Target, a lipocalin family protein from Flavobacteriaceae: MKQLTRIFLALSIGIFFSCTSDDDSTSPSLSNAELIIGSWTWTAQSENGVTEDLSNCNLLETYVYNGTQAEQTDYYGDACDQSYSSTENYSIDGNILTFSDVDDETDFYSEEIIELNATTLKLKYVETYQSETFTYIDTYTKIN
Starting binder, a 90-residue minibinder: KIPVRVISRLSDVERVARKLKFKYGPDVEAVILLSVGEEDREEVERLVEESGGSSFEVDVFGLKVSVFPFEEGEDVDLIRDLALAEVLAQ

Predicted starting complex, target first:
Amino acid sequence: MKQLTRIFLALSIGIFFSCTSDDDSTSPSLSNAELIIGSWTWTAQSENGVTEDLSNCNLLETYVYNGTQAEQTDYYGDACDQSYSSTENYSIDGNILTFSDVDDETDFYSEEIIELNATTLKLKYVETYQSETFTYIDTYTKIN
Amino acid sequence: KIPVRVISRLSDVERVARKLKFKYGPDVEAVILLSVGEEDREEVERLVEESGGSSFEVDVFGLKVSVFPFEEGEDVDLIRDLALAEVLAQ
């Protein structure tokens, strides 16, 4: 009478640590570079604090930021149903958004991010000509 | 190297031209392709006739921007290429 008992030792390590994620450590606030990613439609413009109207086709104008490139789509035609797209490289350093030509990085320009959250992007552009200052503000609204 | 914008309203030409010249600098030639709506047609035809060609120019802070009108249904990529060829031939 011989019985061989095989004991299988199943080592299961319960790796469910109670959630001790640092309770005082909220999710870090999103950077401007993270917040800008996505699609935006043009919703307002001003020059020197004076609001200027946007046309029906202007209100469809769209900017898509993917992390490295921004695609602008202009709309035209009587029904605003025809489009023309162009793409630039972009980078963000703090509140400065810089666009550059995809074929020539020395061809660049910058705008200031004066508001950016989950729903709203405001870009400020300041020009000086013959000692006069022109301040432009464009407002965009997040799509999706 | 020649920035191009497509717009749908004659009243936007000057603002877009200013933005193009300030964005790309005084040494950059810029092109606006203007999709002509009915409300703008008569004035656009007048401007083109006064220029003696198929386009007109806008002076922006002493810099020139060329405006090429086109009709809905025309091939915008062809209009762009013709406009660029005309600008480069100057």

The site on the target is rich in acids (E47, E52, E61, D74, E111, E127) and aromatics (Y76, Y84, Y109, Y125, Y129, F134, Y136). In the starting design, the binder's R5 forms salt bridges with the target's E61 and D74, R15 with E52, R18 with E47 and K19 with D138. V6 and V76 rest against Y76 and Y84, while F22 lies on Y125 and E127. Every structure and every ranking here is computed; none has been measured in a laboratory.

Each candidate is compared with the parent, the best design so far. The first parent is the starting design.

## Candidate 1: V6A, R15Y

Q: V6 sits on strand 1 of the binder and R15 on helix 1. What do V6A and R15Y do together?

A: The candidate ranks lower, so the parent stays. R15 pairs with the target's E52 and hydrogen-bonds to Q45; Y15 only packs on W42 and Q45. A6 still reaches Y76 and Y84, with a smaller side chain. A likely reason is the lost positive charge beside an acid, though the two substitutions are not separated.

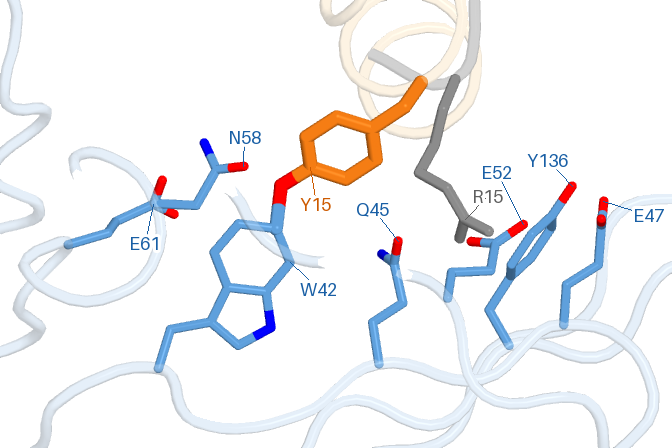
Close-up of R15Y, with the old side chain gray, the new one orange, and the target's W42, Q45, E47, E52, N58, E61 and Y136 blue. In every panel, a dashed line is a polar contact in that particular model; only those that persist from model to model count as bonds in the text.

## Candidate 2: R15S, F22R

Q: Both positions lie on helix 1. How does the parent respond to R15S and F22R?

A: This is a predicted loss, and the parent is kept. S15 is too short to do more than graze Q45, and the salt bridge with E52 disappears. R22 does find partners: it packs on Y109 and Y125, hydrogen-bonds to Y125 and pairs with D138. Those gains evidently don't compensate, perhaps because R15's charge is missed.

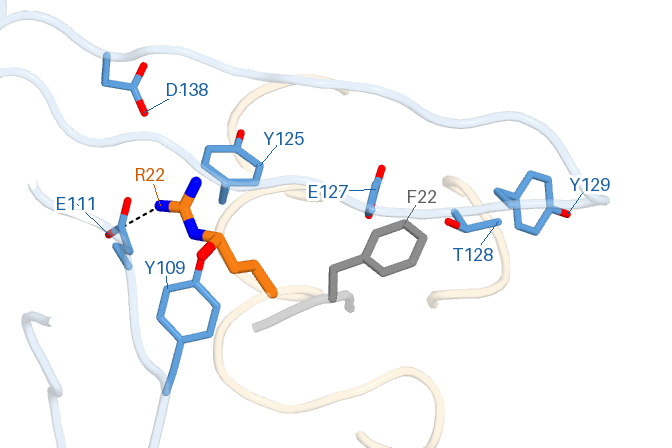
Close-up of F22R with the target's Y109, E111, Y125, E127, T128, Y129 and D138.

## Candidate 3: R9H, V76I

Q: R9 is in the loop after strand 1, and V76 is on helix 3. What follows from R9H and V76I?

A: The pair is predicted to strengthen binding, and this candidate becomes the new parent. I76 covers the same Y76 and Y84 as valine did, and H9 touches S55 more lightly than arginine. Isoleucine's extra nonpolar bulk may suit the two tyrosines, but the contacts don't show which substitution helps.

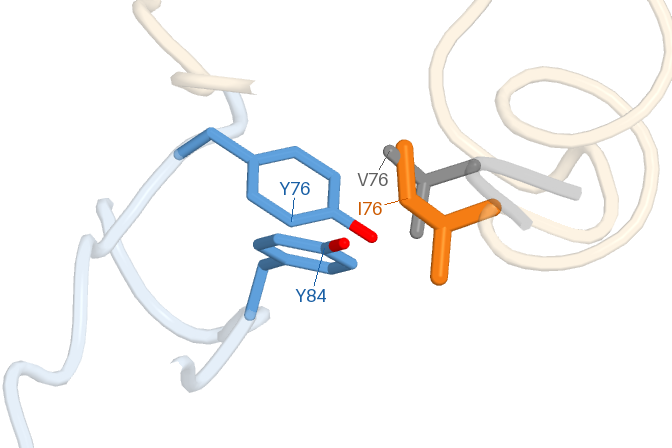
Close-up of V76I with the target's Y76 and Y84.

## Candidate 4: S8A, V28A

Q: S8 lies in the loop beside position 9; V28 is in a loop with no lasting contact to the target. What do S8A and V28A bring?

A: A predicted gain, and both substitutions are carried forward in a new parent. S8 hydrogen-bonds to the backbone of the target's G77, and A8 gives that up while still packing on C57 and Y76. The small nonpolar side chain may simply fit well against Y76, although V28A could also contribute.

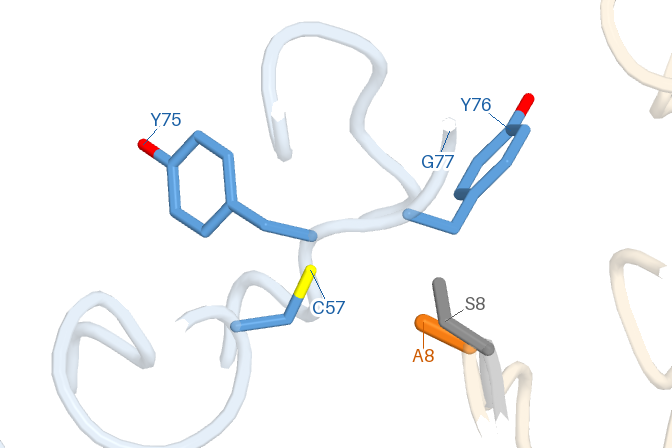
Close-up of S8A with the target's C57, Y75, Y76 and G77.

## Candidate 5: V6I, F22R, G25Y, S35H

Q: Four positions change at once: V6 on strand 1, F22 on helix 1, G25 in the following loop and S35 on strand 2. Where does the candidate land?

A: Far below the parent, which remains in place. In the parent, V6 packs on Y76 and Y84, F22 on E111 and Y125, and S35 on Y76, while G25 touches nothing steadily. The model doesn't settle on a placement for the new version, so its contacts can't be read and no single substitution can be blamed.

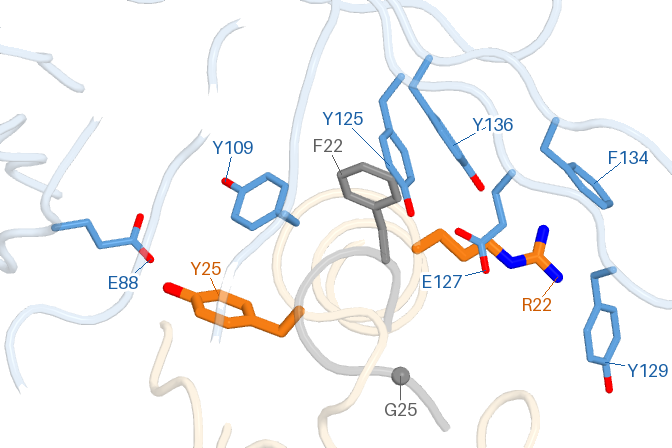
Close-up of F22R and G25Y with the target's E88, Y109, Y125, E127, Y129, F134 and Y136.

## Candidate 6: I7L, D12H

Q: I7 is on strand 1 and D12 at the start of helix 1. What is the effect of I7L with D12H?

A: Predicted affinity is much lower, and the parent stands. Yet H12 appears to gain, packing on S55 and hydrogen-bonding to N58 where aspartate only brushed both. L7 grazes Y76 just as isoleucine did. Elsewhere, F22 loses E111 and R18 trades its bond with Q45 for other partners. The contacts don't explain so large a drop.

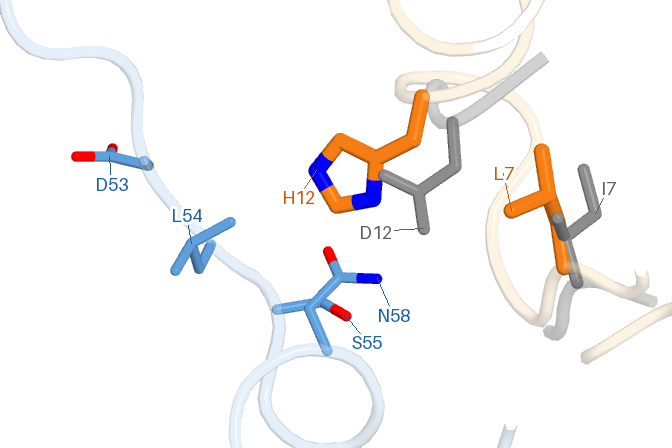
Close-up of D12H and I7L with the target's D53, L54, S55 and N58.

## Candidate 7: R5Y, R18N, P26L, R80A

Q: R5 is on strand 1, R18 on helix 1, P26 in a loop and R80 on helix 3. What happens when all four are replaced?

A: The candidate ranks far lower and is dropped. R5's salt bridges with E61 and D74 give way to one hydrogen bond from Y5 to Q72. N18 keeps Y136 but loses its salt bridge with E52 and its bond to Q45. P26 and R80 contribute little before or after. Removing two positive charges from an acidic surface is a plausible cause.

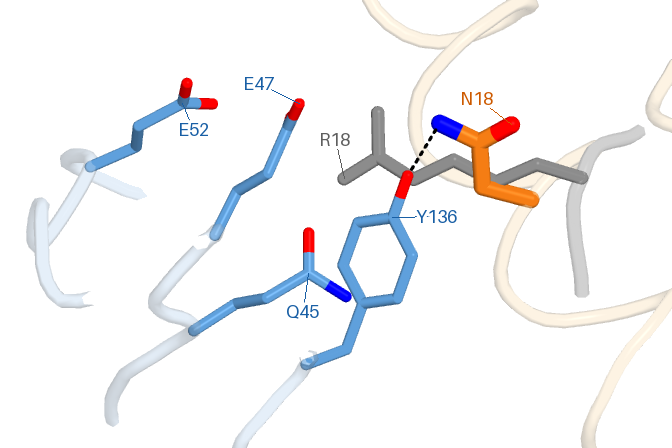
Close-up of R18N with the target's Q45, E47, E52 and Y136.

## Candidate 8: R5N, A8Y

Q: Strand 1 and the loop after it are altered by R5N and A8Y. Does the parent tolerate this?

A: No: binding is predicted to weaken greatly, and the parent is retained. R5 held E61 and D74, and A8 packed on C57 and Y76. No dependable placement emerges for the candidate, so the new contacts are unknown. Asparagine carries no charge to offer the acids, and tyrosine is far bulkier than alanine; either could matter.

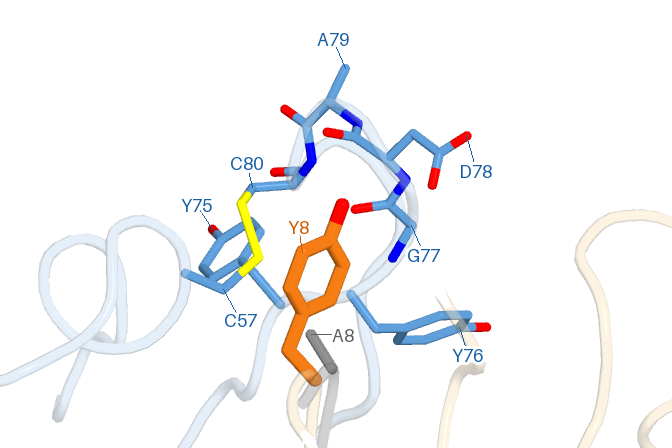
A8Y laid onto the earlier design's pose, with the target's C57, Y75, Y76, G77, D78, A79 and C80.

## Candidate 9: A8I, I76M

Q: Here both changes are nonpolar for nonpolar: A8I in the loop and I76M on helix 3. How does the candidate fare?

A: It suffers a large predicted loss, leaving the parent unchanged. A8 packs on C57 and Y76, and I76 on Y76 and Y84, so both positions share Y76. The modelled complex is again too uncertain to read. Added bulk at position 8 may be hard to fit, but methionine at 76 is an equally open suspect.

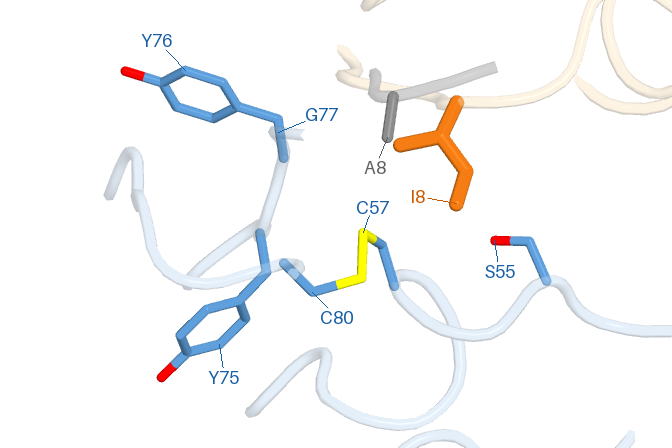
Close-up of A8I with the target's S55, C57, Y75, Y76, G77 and C80.

## Candidate 10: R15N, I76L

Q: What do R15N on helix 1 and I76L on helix 3 do to the ranking?

A: They send it far down, and the parent holds. R15 packs on W42 and Q45 and hydrogen-bonds to Q45, N58 and the backbone of D53; N15 keeps only a bond to Q45. L76 still packs on Y76 and Y84. The shorter side chain's lost reach is the visible difference, though leucine's share is unknown.

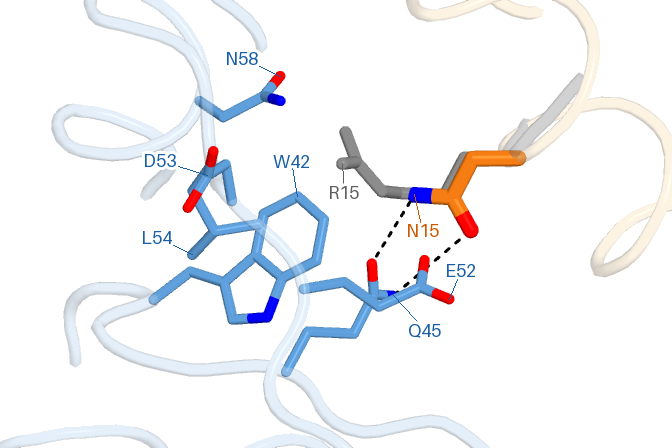
Close-up of R15N with the target's W42, Q45, E52, D53, L54 and N58.

## Candidate 11: F22Y, S35T, I76V, I79V

Q: Four conservative changes are made on helix 1, strand 2 and helix 3. Where does the candidate rank?

A: About level with the parent, which is kept. Y22 stays on Y125, swaps E111 for Y109 and adds a hydrogen bond to the backbone of S110. T35 still packs on Y76, V76 still covers Y76 and Y84, and position 79 has no steady contact either way. Similar shape and character probably explain the small effect.

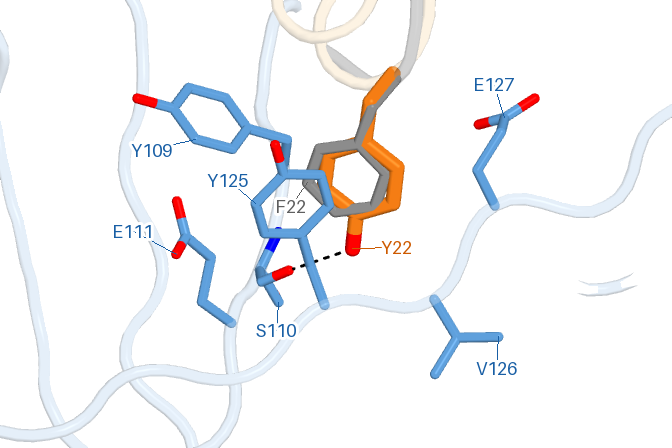
Close-up of F22Y with the target's Y109, S110, E111, Y125, V126 and E127.

## Candidate 12: V4A, K21E

Q: V4 is on strand 1 and K21 on helix 1. What does reversing the charge at 21, alongside V4A, do?

A: The predicted ranking hardly moves, and the parent remains. K21 forms a salt bridge with E127, whereas E21 places a like charge near it. A4 loses valine's light touch on Y84. On charge alone a loss would be expected, so the contacts don't account for this result.

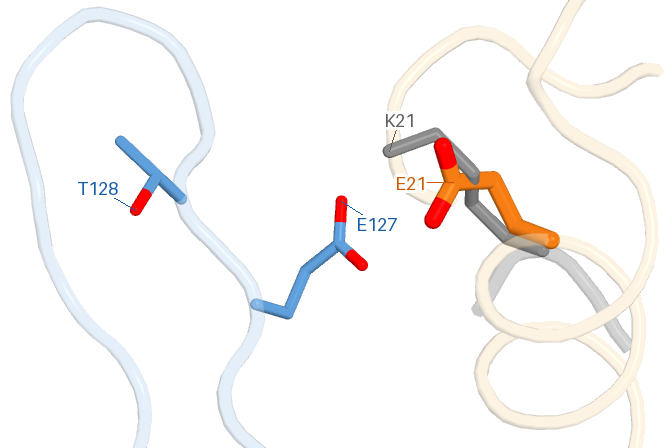
Close-up of K21E with the target's E127 and T128.

## Candidate 13: D59E, G73D, R80V, E86I

Q: D59 is on strand 3, G73 in a loop, and R80 and E86 on helix 3. What does this set achieve?

A: It ranks higher and becomes the new parent. V80 packs on Y84, which arginine only grazed. Positions 59 and 86 make no steady contact, and D73 loses a faint touch on Q82. V4 also settles on Y84, and R18 gains a salt bridge with E47. A nonpolar side chain facing Y84 is a reasonable explanation, but the other three changes came with it.

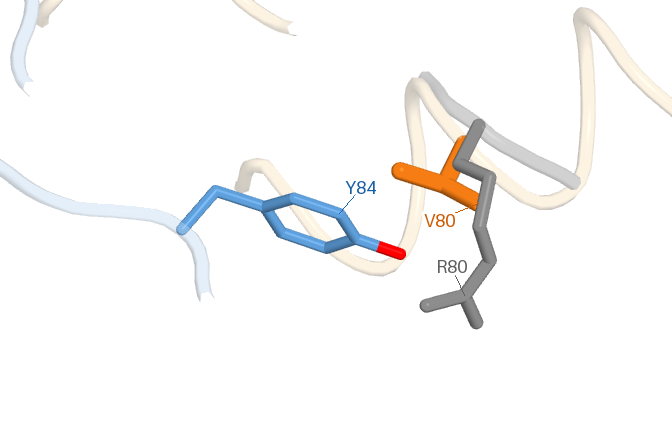
Close-up of R80V with the target's Y84.

## Candidate 14: R18Y, I76L

Q: R18 on helix 1 becomes tyrosine, and I76 on helix 3 becomes leucine. What is the result?

A: Binding is predicted to be much weaker, so the parent stays. R18 pairs with E47 and E52, hydrogen-bonds to Q45 and packs on Y136; Y18 keeps only Y136. L76 retains both its tyrosines. Losing a positive charge between two acids is the likeliest reason, with leucine's part unresolved.

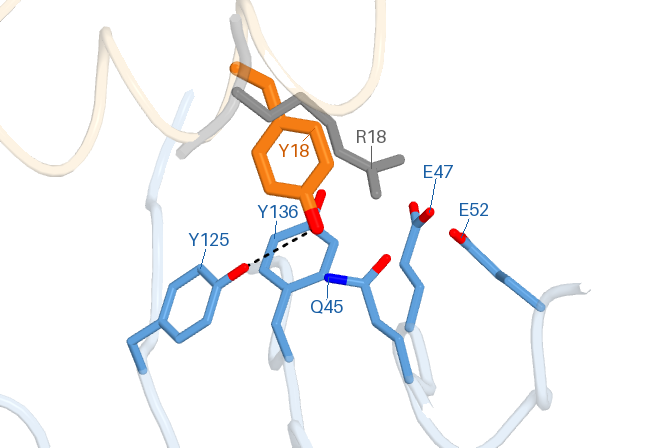
Close-up of R18Y with the target's Q45, E47, E52, Y125 and Y136.

## Candidate 15: H9N, I76L

Q: The loop position 9 changes by H9N, again with I76L on helix 3. What now?

A: The candidate falls below the parent and is set aside. H9 packs on S55 and hydrogen-bonds to N56; N9 has just a hydrogen bond to S55. L76 keeps its contacts with Y76 and Y84, but V6's backbone bond to D74 is gone. Asparagine's smaller surface may cost something here, as may leucine's different shape.

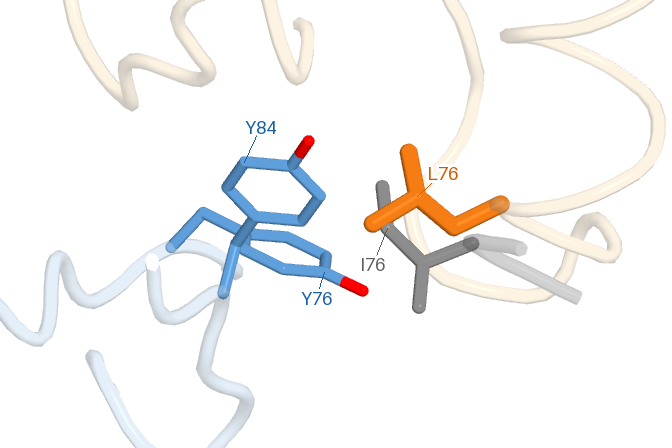
Close-up of I76L with the target's Y76 and Y84.

## Candidate 16: K19R, F61N

Q: K19R keeps the charge on helix 1, while F61N puts a polar side chain in a loop. Which way does the ranking go?

A: Downward, and the parent is kept. R19 leaves E111 and Y125 for E61, W42, Y63 and Y140. F61 packs on E127, Y129 and F134, but N61 keeps only Y129. The lost aromatic surface is a plausible cost, though the shift at 19 may also count.

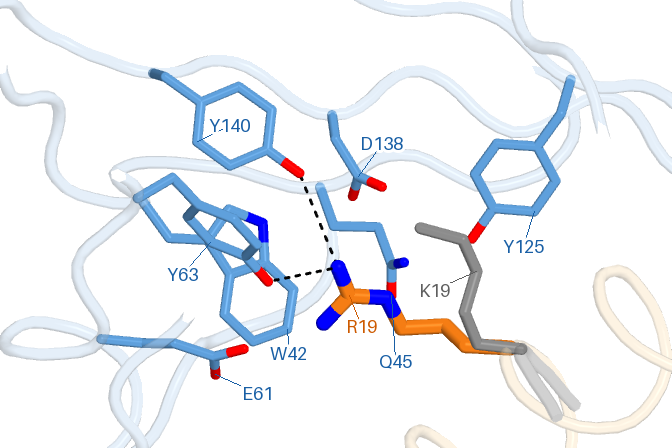
Close-up of K19R with the target's W42, Q45, E61, Y63, Y125, D138 and Y140.

## Candidate 17: F61I, E72H

Q: Two loop positions change: F61I and E72H. What is predicted?

A: A large loss, so neither substitution is adopted. I61 holds E127 and Y129 but not F134. H72 escapes the like charges of D78 and D81 and gains Y76, yet gives up hydrogen bonds to Q82 and to the backbone of D78. Those bonds may outweigh the repulsion, but the pair can't be untangled.

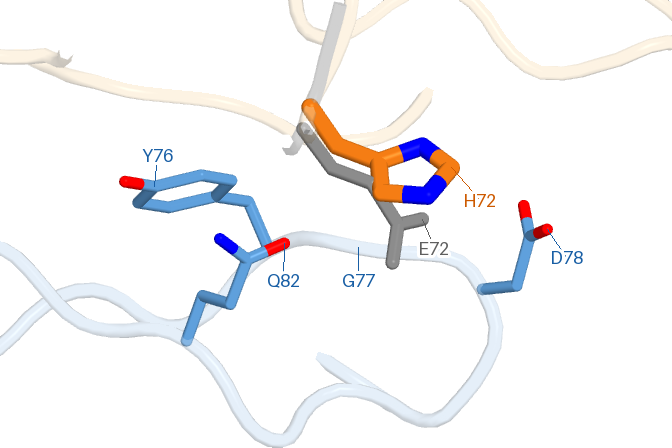
Close-up of E72H with the target's Y76, G77, D78 and Q82.

## Candidate 18: A8E, F22S

Q: A8E introduces a charge in the loop, and F22S a small polar side chain on helix 1. How does the parent take it?

A: Badly: the candidate ranks far lower, and the parent survives. E8 bonds to the backbone of G77 but loses Y76 and sits near the like-charged D78. S22 reaches Y125 and E127 without phenylalanine's aromatic bulk. Both changes look unfavorable on charge or size, and their shares are unknown.

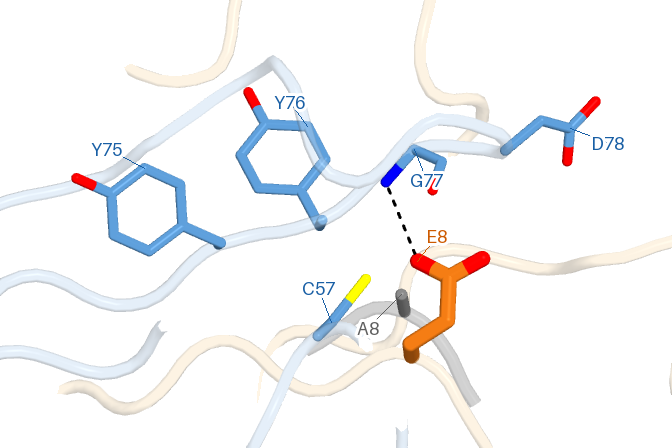
Close-up of A8E with the target's C57, Y75, Y76, G77 and D78.

## Candidate 19: D12W, K23S, D73N, D77E

Q: D12 and K23 are on helix 1, D73 in a loop and D77 on helix 3. What do these four changes do?

A: Predicted affinity drops sharply, and the parent is unchanged. W12 packs on W42, L54 and N58 but loses the hydrogen bond to S55, while R15 loses its packing on W42. S23 still packs on Y109 without lysine's hydrogen bond. Positions 73 and 77 contribute little. Tryptophan's bulk may disturb its neighbors, though this remains a guess.

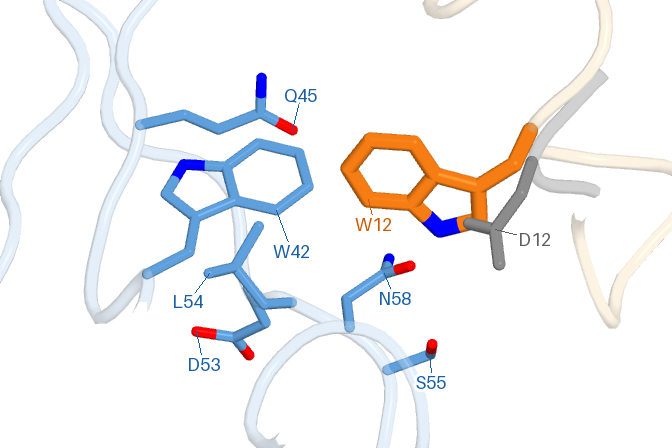
Close-up of D12W with the target's W42, Q45, D53, L54, S55 and N58.

## The best design

Candidate 13 is the overall best, and its sequence is: KIPVRVIAHLSDVERVARKLKFKYGPDAEAVILLSVGEEDREEVERLVEESGGSSFEVEVFGLKVSVFPFEEDEDIDLIVDLALAIVLAQ

It ranks far above the starting design and carries R9H, V76I, S8A, V28A, D59E, G73D, R80V and E86I. The model is confident in its predicted interface.

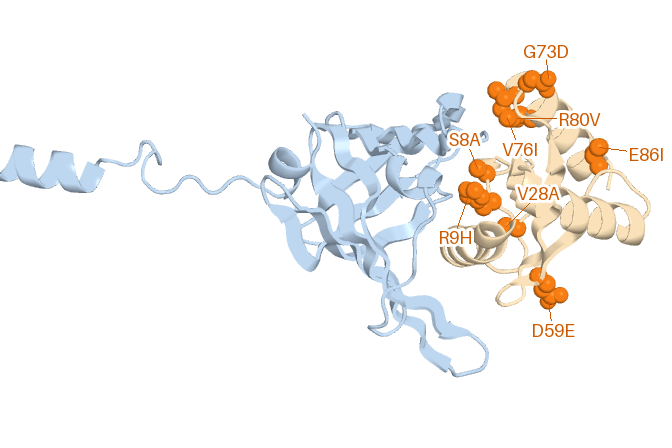
The whole final complex, with the target pale blue, the binder pale orange, and the side chains that differ from the start as orange spheres.

## What this target wants from a binder

The predictions favor positive charge facing the target's acids. R5 serves E61 and D74, R15 lies near E52 and bonds around it, R18 serves E47 and E52, and K19 serves E111. Every replacement tried at 5, 15 and 18 ranks lower, always alongside other changes. Position 21 seems more forgiving, since K21E with V4A leaves the ranking level.

Against Y76 and Y84, they favor compact nonpolar side chains: V6, I76 and V80. At 76, valine and isoleucine both appear in designs that hold up, while leucine and methionine appear only in lower-ranked ones. Position 8 seems to want something small: alanine does well, and tyrosine, isoleucine and glutamate all accompany large losses.

An aromatic at 22 suits Y125, with tyrosine about as good as phenylalanine in its set; arginine and serine accompany losses. F61 is best left aromatic against Y129 and F134. E72 is worth keeping for its hydrogen bonds despite the nearby acids, and D12 for its bond to S55, though neither was tested alone.

What to avoid, on these predictions, is stripping charge from strand 1 and helix 1, crowding position 8, and trusting new contacts by themselves: H12 and W12 both gain them in candidates that rank far lower.